# Reshaping a minibinder against an ASPIC/UnbV domain-containing protein

The target is an ASPIC/UnbV domain-containing protein from Geodia barretti.

Target sequence: MGPVFVWMNGGGENHWVTLVLKGRMGVDGTGSNADAVGARVHLNAGGRTQVQEVRAGSSYLSMDSIALEFGIGTAVMVDEIEVRWPSGRIQVIEDVPADQVVAIEEPGS

Starting binder: QRLPLDLRRIRRIEFAASRGNNYSFQATDRDGNRWLIIVETPRPPARPGPFAPISPAELERILRENPDRVRIHPLRYREVDASQ

Modelled complex:
Amino acid sequence: MGPVFVWMNGGGENHWVTLVLKGRMGVDGTGSNADAVGARVHLNAGGRTQVQEVRAGSSYLSMDSIALEFGIGTAVMVDEIEVRWPSGRIQVIEDVPADQVVAIEEPGS
Amino acid sequence: QRLPLDLRRIRRIEFAASRGNNYSFQATDRDGNRWLIIVETPRPPARPGPFAPISPAELERILRENPDRVRIHPLRYREVDASQ
């Protein structure tokens, strides 16, 4: 159990999380493509579920990777992130603190 | 300088992202557990970009230099059956 961590983002109380997905093709040559194009993410925070898809040609963060940005209102934690990888695998990450960028790597085969 | 994570048990450390002076790293220990390490530092590691490997020594320096500005959070992953 790590501590809950919140970065201040200019004095507002609106929180966020940014997800960068890494498909196994970029790791070991199997599974989903490296940039996870086609992955579908369901994010549950603050009693809401949001859905985004990784699409080719989307805007990139300064990190040279495709990123999904989620605003989560006053929630300070994401309760659940469900990643449906292009390979067909489904991965769940729980209890992620707000106000950071999280890299999510596709499970190995 | 008390860490919930023993760096000697870490097999892989990667830079994840940054915003301002806040830096996120992801680590994998010998048991396969994954950790999100968040540190506020004016002296980040030198590296080429996201997911680039970070040496244990460089991470240790950053954590040692910023003992009260470190957060470590376990990343609880599970895989579900797609047929569900």

All structures and outcomes here are computed predictions that no experiment has checked.

## Trial 1

The binder swaps are Glu14→Trp/His73→Thr. Glu14, on the first strand, forms a salt bridge with target Lys22, and His73, on the fifth, rests against target Pro97. The result is a predicted loss, so the starting design remains the current lead. The variant has no reliable placement on the target, and neither swap can be singled out.

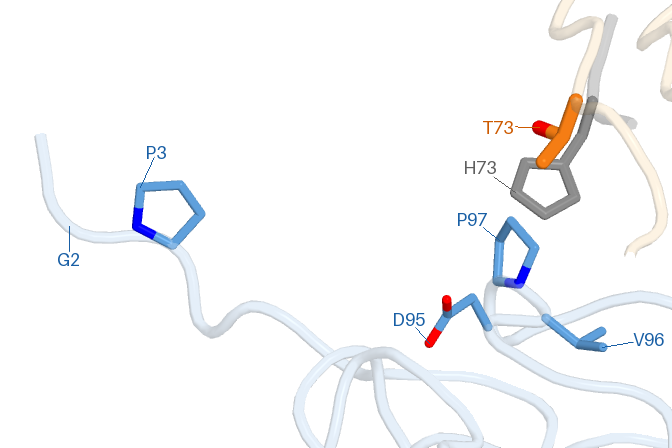
His73→Thr near target Asp95, Val96 and Pro97, with the old side chain gray, the new one orange and target residues blue. The close-ups each come from a single predicted structure, whose polar contacts are dashed; a bond that most other predictions lack is treated as absent in the text.

## Trial 2

Arg19→Lys/Arg76→Asp/Glu79→His alters a first-strand contact with target Trp16 and two sixth-strand salt bridges, to target Asp95 and Arg89. A large predicted loss follows, with no dependable binding mode. Placing Asp76 near an acidic target residue could turn attraction into repulsion, though the other swaps may contribute.

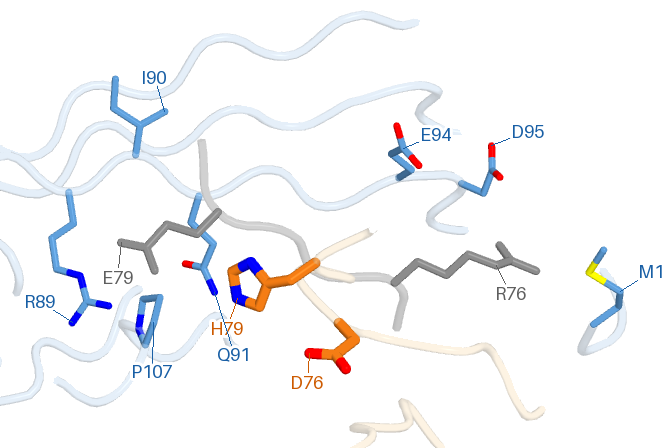
Arg76→Asp/Glu79→His laid onto the earlier pose, near target Arg89, Glu94 and Asp95.

## Trial 3

Ala17→Met/Gln26→Leu/His73→Asp replaces residues touching target Val101, Ala103 and Pro97, respectively; Gln26 also hydrogen-bonds to the Ala103 backbone. The predicted loss is large. With the docking uncertain, the added bulk, missing hydrogen bond and new charge are all suspects.

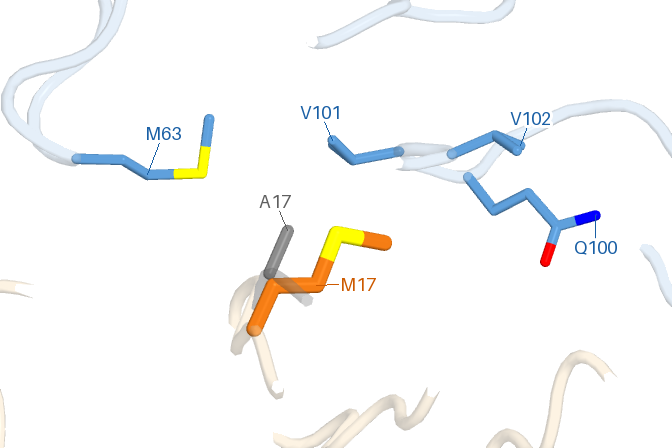
Ala17→Met overlaid on the earlier pose, beside target Gln100, Val101 and Val102.

## Trial 4

In Arg34→Gln/Arg47→His, third-strand Arg34 starts out paired with target Glu105, while loop residue Arg47 has no lasting target contact. This is a predicted gain, and both swaps enter the current lead.

Gln34 only grazes target Ala103, and His47 finds no steady partner. Binder Glu14 no longer sits close to target Glu105, so reduced repulsion may help, but the two swaps' contributions cannot be separated.

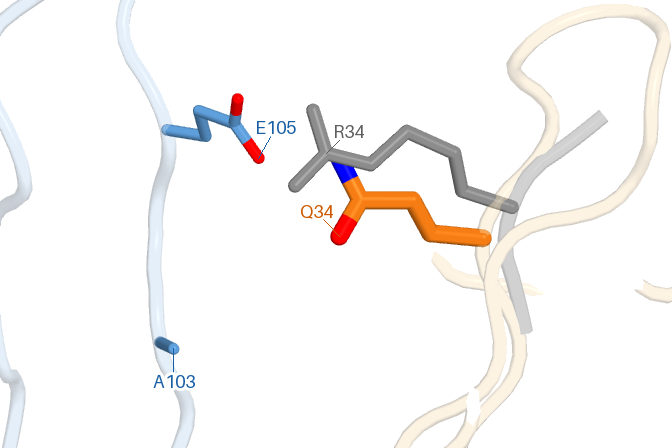
Arg34→Gln beside target Ala103 and Glu105.

## Trial 5

Glu14→Trp, alone this time, removes the salt bridge to target Lys22. The prediction is essentially unchanged, and the swap is not kept. Trp14 brushes target Ala103; elsewhere, binder Phe51 gains contact with target Ile104 and binder Tyr77 loses a hydrogen bond. The salt bridge appears replaceable.

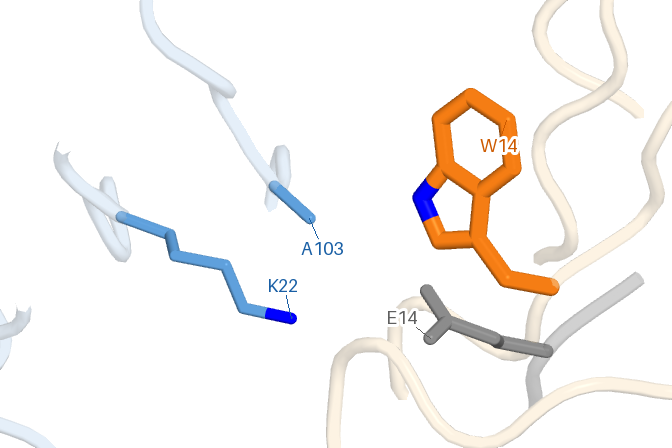
Glu14→Trp near target Lys22 and Ala103.

## Trial 6

Ile38→Arg/Leu75→Trp enlarges a third-strand residue lying against target Gln100 and a loop residue against target Val102. It brings a large predicted loss. No convincing complex emerges, perhaps because these sites cannot accommodate the extra bulk or charge.

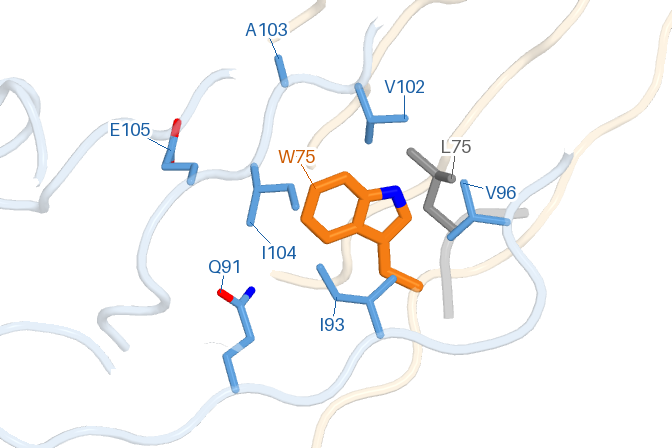
Leu75→Trp among target Ile93, Val96, Val102 and Ile104.

## Trial 7

Gln26→Leu changes only the second-strand side chain that touches target Ala103 and hydrogen-bonds to its backbone. That is enough for a large predicted loss and an uncertain placement. Leucine's side chain cannot make the bond, which seems important in the current lead's arrangement.

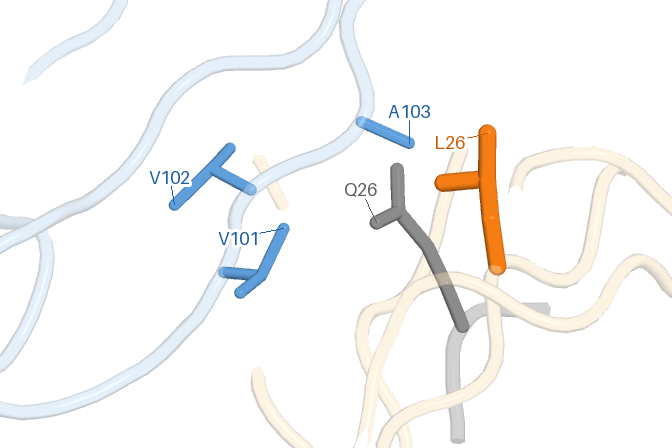
Gln26→Leu alongside target Val101, Val102 and Ala103.

## Trial 8

Next comes Arg78→Tyr/Ala82→Pro. Sixth-strand Arg78 lies on target Val92 and forms a salt bridge with target Glu94; Ala82, in the tail, skims target Gly88 and Ile90. The pair gives a predicted loss.

Tyr78 keeps the backbone bond to Val92 and hydrogen-bonds to Glu94, while Pro82 settles against Ile90. These contacts may not repay the loss of the salt bridges from binder Arg78 and, farther away, Glu14.

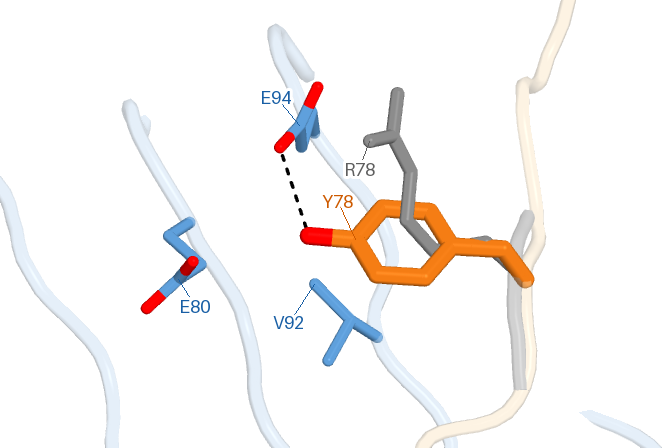
Arg78→Tyr with target Glu80, Val92 and Glu94.

## Trial 9

Glu14→Trp/Gln26→Leu combines the swaps at the salt bridge to target Lys22 and the hydrogen bond to target Ala103. Together they yield a predicted gain and join the current lead, although one was neutral alone and the other very costly.

The binder shifts. Trp14 now lies against Lys22 and hydrogen-bonds to target Glu105, Leu26 contacts Ala103, and binder Ala16 meets target Val101 and Ala103. Tryptophan plausibly supports an arrangement in which nonpolar packing suffices at position 26, something neither single swap reveals.

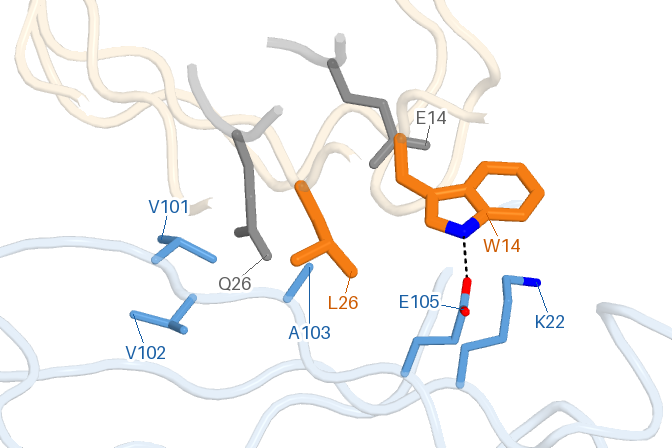
Glu14→Trp/Gln26→Leu near target Lys22, Ala103 and Glu105.

## Trial 10

Arg12→Met/Trp14→Thr/Glu79→Ile replaces the new tryptophan and two charged residues: Arg12 pairs with target Glu105, despite lying near target Arg24, and Glu79 pairs with target Arg89. The outcome is a large predicted loss, without a trustworthy pose. Giving up both salt bridges and the aromatic ring probably outweighs any relief of repulsion from Arg24.

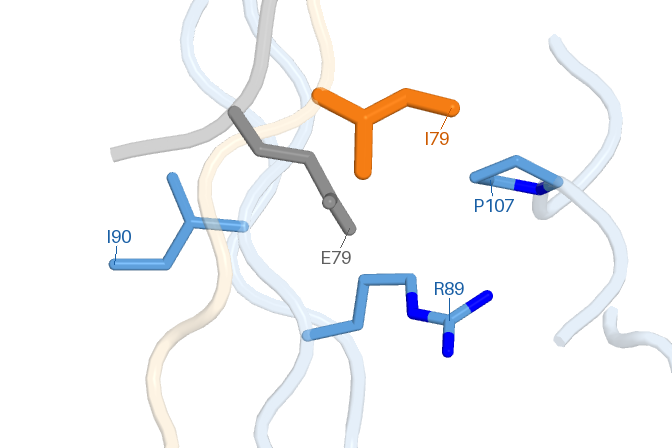
Glu79→Ile near target Arg89, Ile90 and Pro107.

## Trial 11

Leu75→Ala/Glu79→Ala trims a leucine now just reaching target Ile93 and the partner of target Arg89. Again the predicted loss is large and the placement unresolved. Every variant that replaces Glu79 fares badly, which hints that its salt bridge matters, but each carries other swaps too.

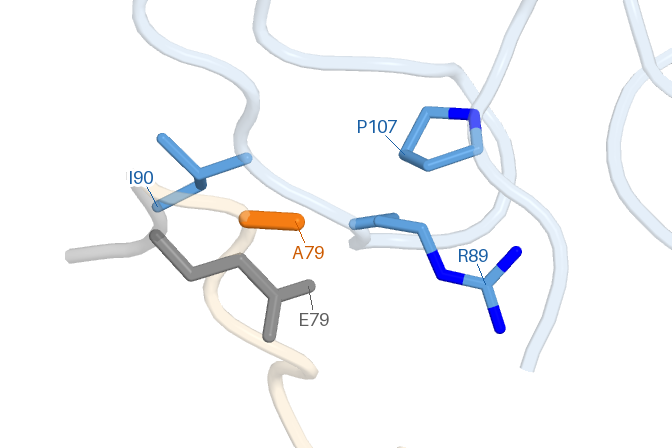
Glu79→Ala beside target Arg89, Ile90 and Pro107.

## Trial 12

His73→Thr removes a ring that leans on target Pro97 and hydrogen-bonds to the backbone of target Asp95. A predicted gain makes this the current lead.

Thr73 touches target Pro97 and Gln100 only lightly, so its own contacts hardly explain the gain. The smaller residue may let the sheet resettle: binder Ala17, Ser24 and Leu36 pick up target Val20, Val101 and Gln100, respectively, while binder Ala16 loses its packing.

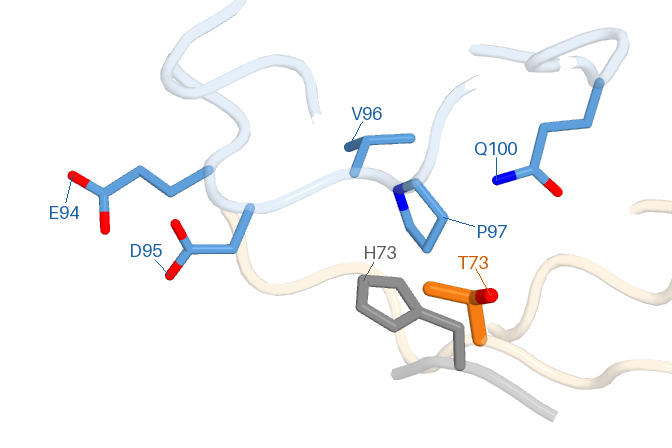
His73→Thr near target Asp95, Pro97 and Gln100.

## Trial 13

The swaps are Phe51→Tyr/Arg71→Leu/Gln84→Leu. Fourth-strand Phe51 covers target Val20, Leu21, Lys22 and Ala103; Arg71 grazes the target around Pro97, and Gln84 has no steady partner. This variant suffers a large predicted loss and cannot be placed reliably. A hydroxyl on that mostly nonpolar patch is one possible cause.

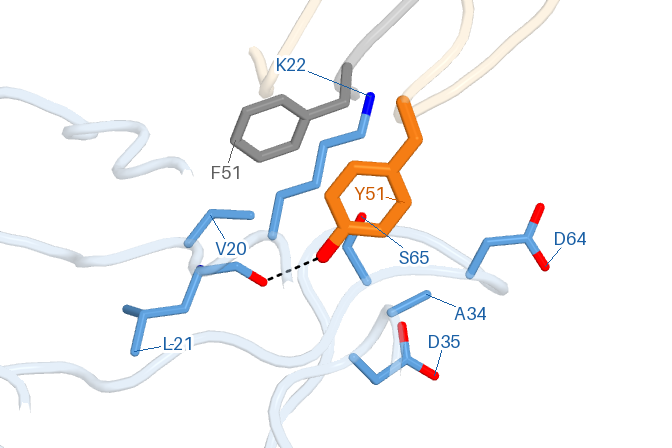
Phe51→Tyr by target Val20, Leu21 and Lys22.

## Trial 14

Gln34→Arg/Leu36→Val/Thr73→Asp alters, in order, a hydrogen bond to target Glu105, packing against target Gln100 and Val102, and a light contact around target Pro97. A large predicted loss results, leaving the geometry in doubt. Valine may be too short, or aspartate unwelcome; Asp73 also appears in trial 3, but never alone.

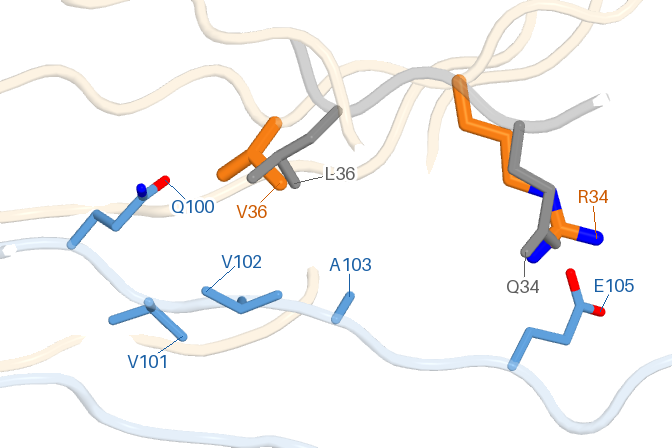
Gln34→Arg/Leu36→Val along target Gln100, Val102 and Glu105.

## Trial 15

Arg78→Gln neutralizes a residue that now bridges target Glu80 and Glu94 while lying across target Val92. The predicted loss is large. Gln78 retains the backbone hydrogen bond to Val92 but loses the salt bridges and packing. As with tyrosine earlier, strand pairing survives, suggesting that arginine's charge and reach are what the replacements lack.

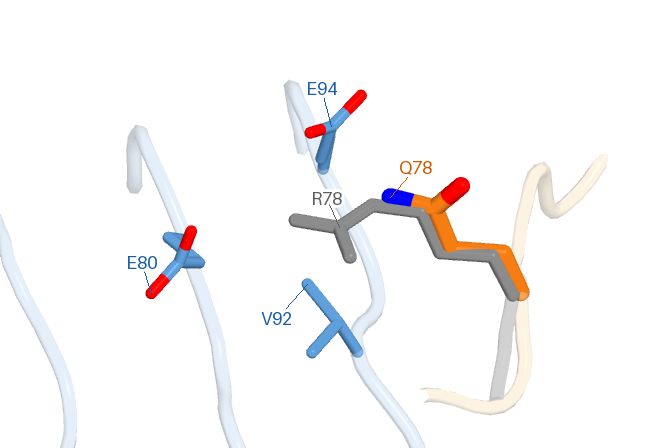
Arg78→Gln with target Glu80, Val92 and Glu94.

## Trial 16

Ser24→Leu/Phe51→Ile changes a second-strand serine hydrogen-bonded to the backbone of target Val101, and the ring over target Val20 to Lys22. It produces a large predicted loss with no settled pose. Leucine may crowd the serine's site, or isoleucine's branch near the backbone may fit poorly.

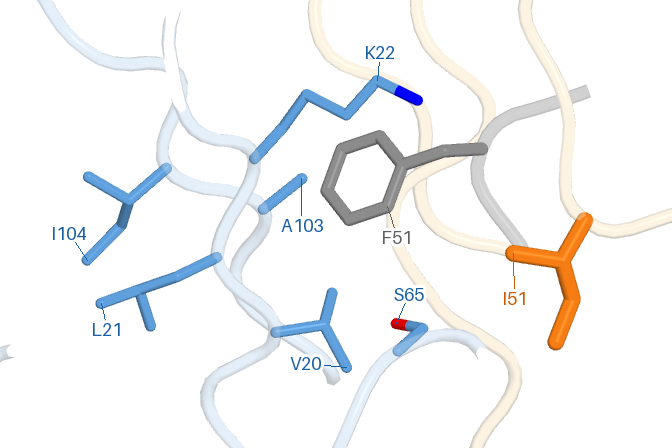
Phe51→Ile superimposed on the earlier pose, near target Val20, Leu21 and Lys22.

## Trial 17

Ile38→Thr/Phe51→Leu/Ala52→Val changes the contact with target Gln100, the same ring, and a neighbor with no steady target contact. The three deliver a predicted gain and pass into the current lead.

Thr38 keeps the packing and adds a hydrogen bond to Gln100. Leu51 still covers target Val20, Leu21 and Lys22, and makes a backbone hydrogen bond with Lys22; Val52 stays unengaged. Either new bond could help, but no swap is isolated.

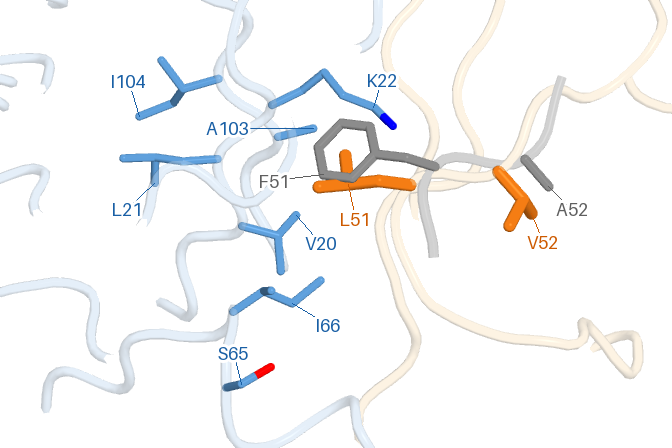
Phe51→Leu/Ala52→Val near target Val20, Leu21 and Lys22.

## Trial 18

Leu36→Phe/Leu51→Pro replaces the leucine against target Gln100 and Val102 and the one just installed over target Val20 to Lys22. This is a large predicted loss. Phe36 keeps the same partners, whereas Pro51 touches target Val20 and Ala103 but loses Leu21, Lys22 and the backbone bond. Proline's rigid ring and missing amide hydrogen suit strands poorly, although Phe36 may share the blame.

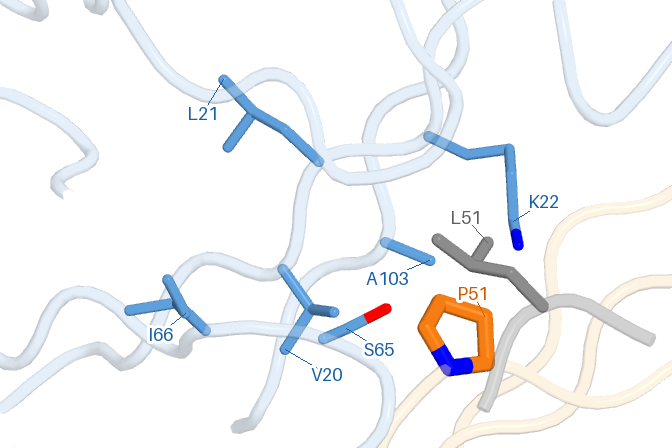
Leu51→Pro beside target Val20, Leu21, Lys22 and Ala103.

## Trial 19

Trp14→Asp exchanges the ring that lies on target Lys22 and hydrogen-bonds to target Glu105 for a short acid. The swap causes a large predicted loss. Asp14 makes neither contact and sits near the negative Glu105, while binder Pro50 and Leu51 shed some packing. Repulsion and lost surface contact probably act together.

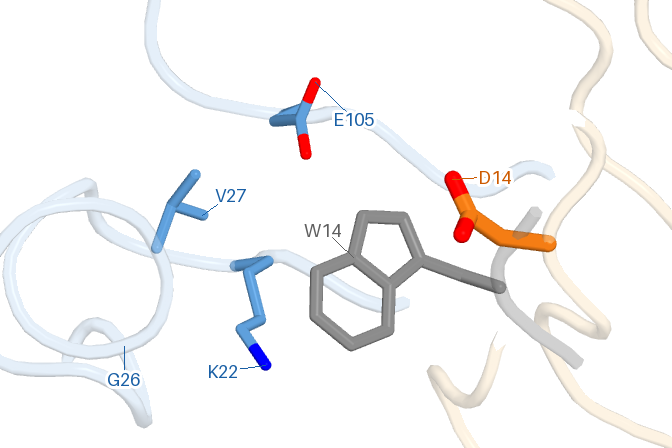
Trp14→Asp near target Lys22, Val27 and Glu105.

## What this target wants from a binder

The best design is the lead from trial 17, a large predicted gain over the start, with a confidently modelled interface. It carries Glu14→Trp/Gln26→Leu/Arg34→Gln/Ile38→Thr/Arg47→His/Phe51→Leu/Ala52→Val/His73→Thr.

Final binder: QRLPLDLRRIRRIWFAASRGNNYSFLATDRDGNQWLITVETPRPPAHPGPLVPISPAELERILRENPDRVRITPLRYREVDASQ

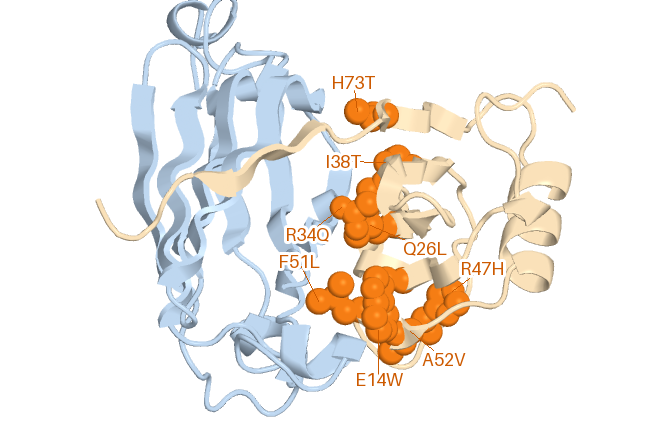
The final complex, with the target pale blue, the binder pale orange and side chains that differ from the start as orange spheres.

The predictions favor backbone pairing of binder residues 76, 78 and 80 with target Glu94, Val92 and Ile90, reinforced by complementary charges. Arg78, between target Glu80 and Glu94, has the clearest support. The case for Glu79 opposite target Arg89, and Arg12 opposite target Glu105, rests on combined swaps.

Across the binder's sheet, they favor Trp14 and Leu26 as a pair, against target Lys22 and Ala103. Leucines at 36 and 51 suit the nonpolar surfaces around target Val102 and Val20. Polar Ser24, Gln34 and Thr38 supply hydrogen bonds to the target's Val101 backbone, Glu105 and Gln100, and a small threonine serves at 73.

They disfavor neutralizing binder Arg78, placing aspartate at 14 and introducing Leu26 without Trp14. Proline at 51, an acid at 73 or 76, and extra bulk at 24, 38 or 75 also warrant caution, though each is tested only alongside other swaps.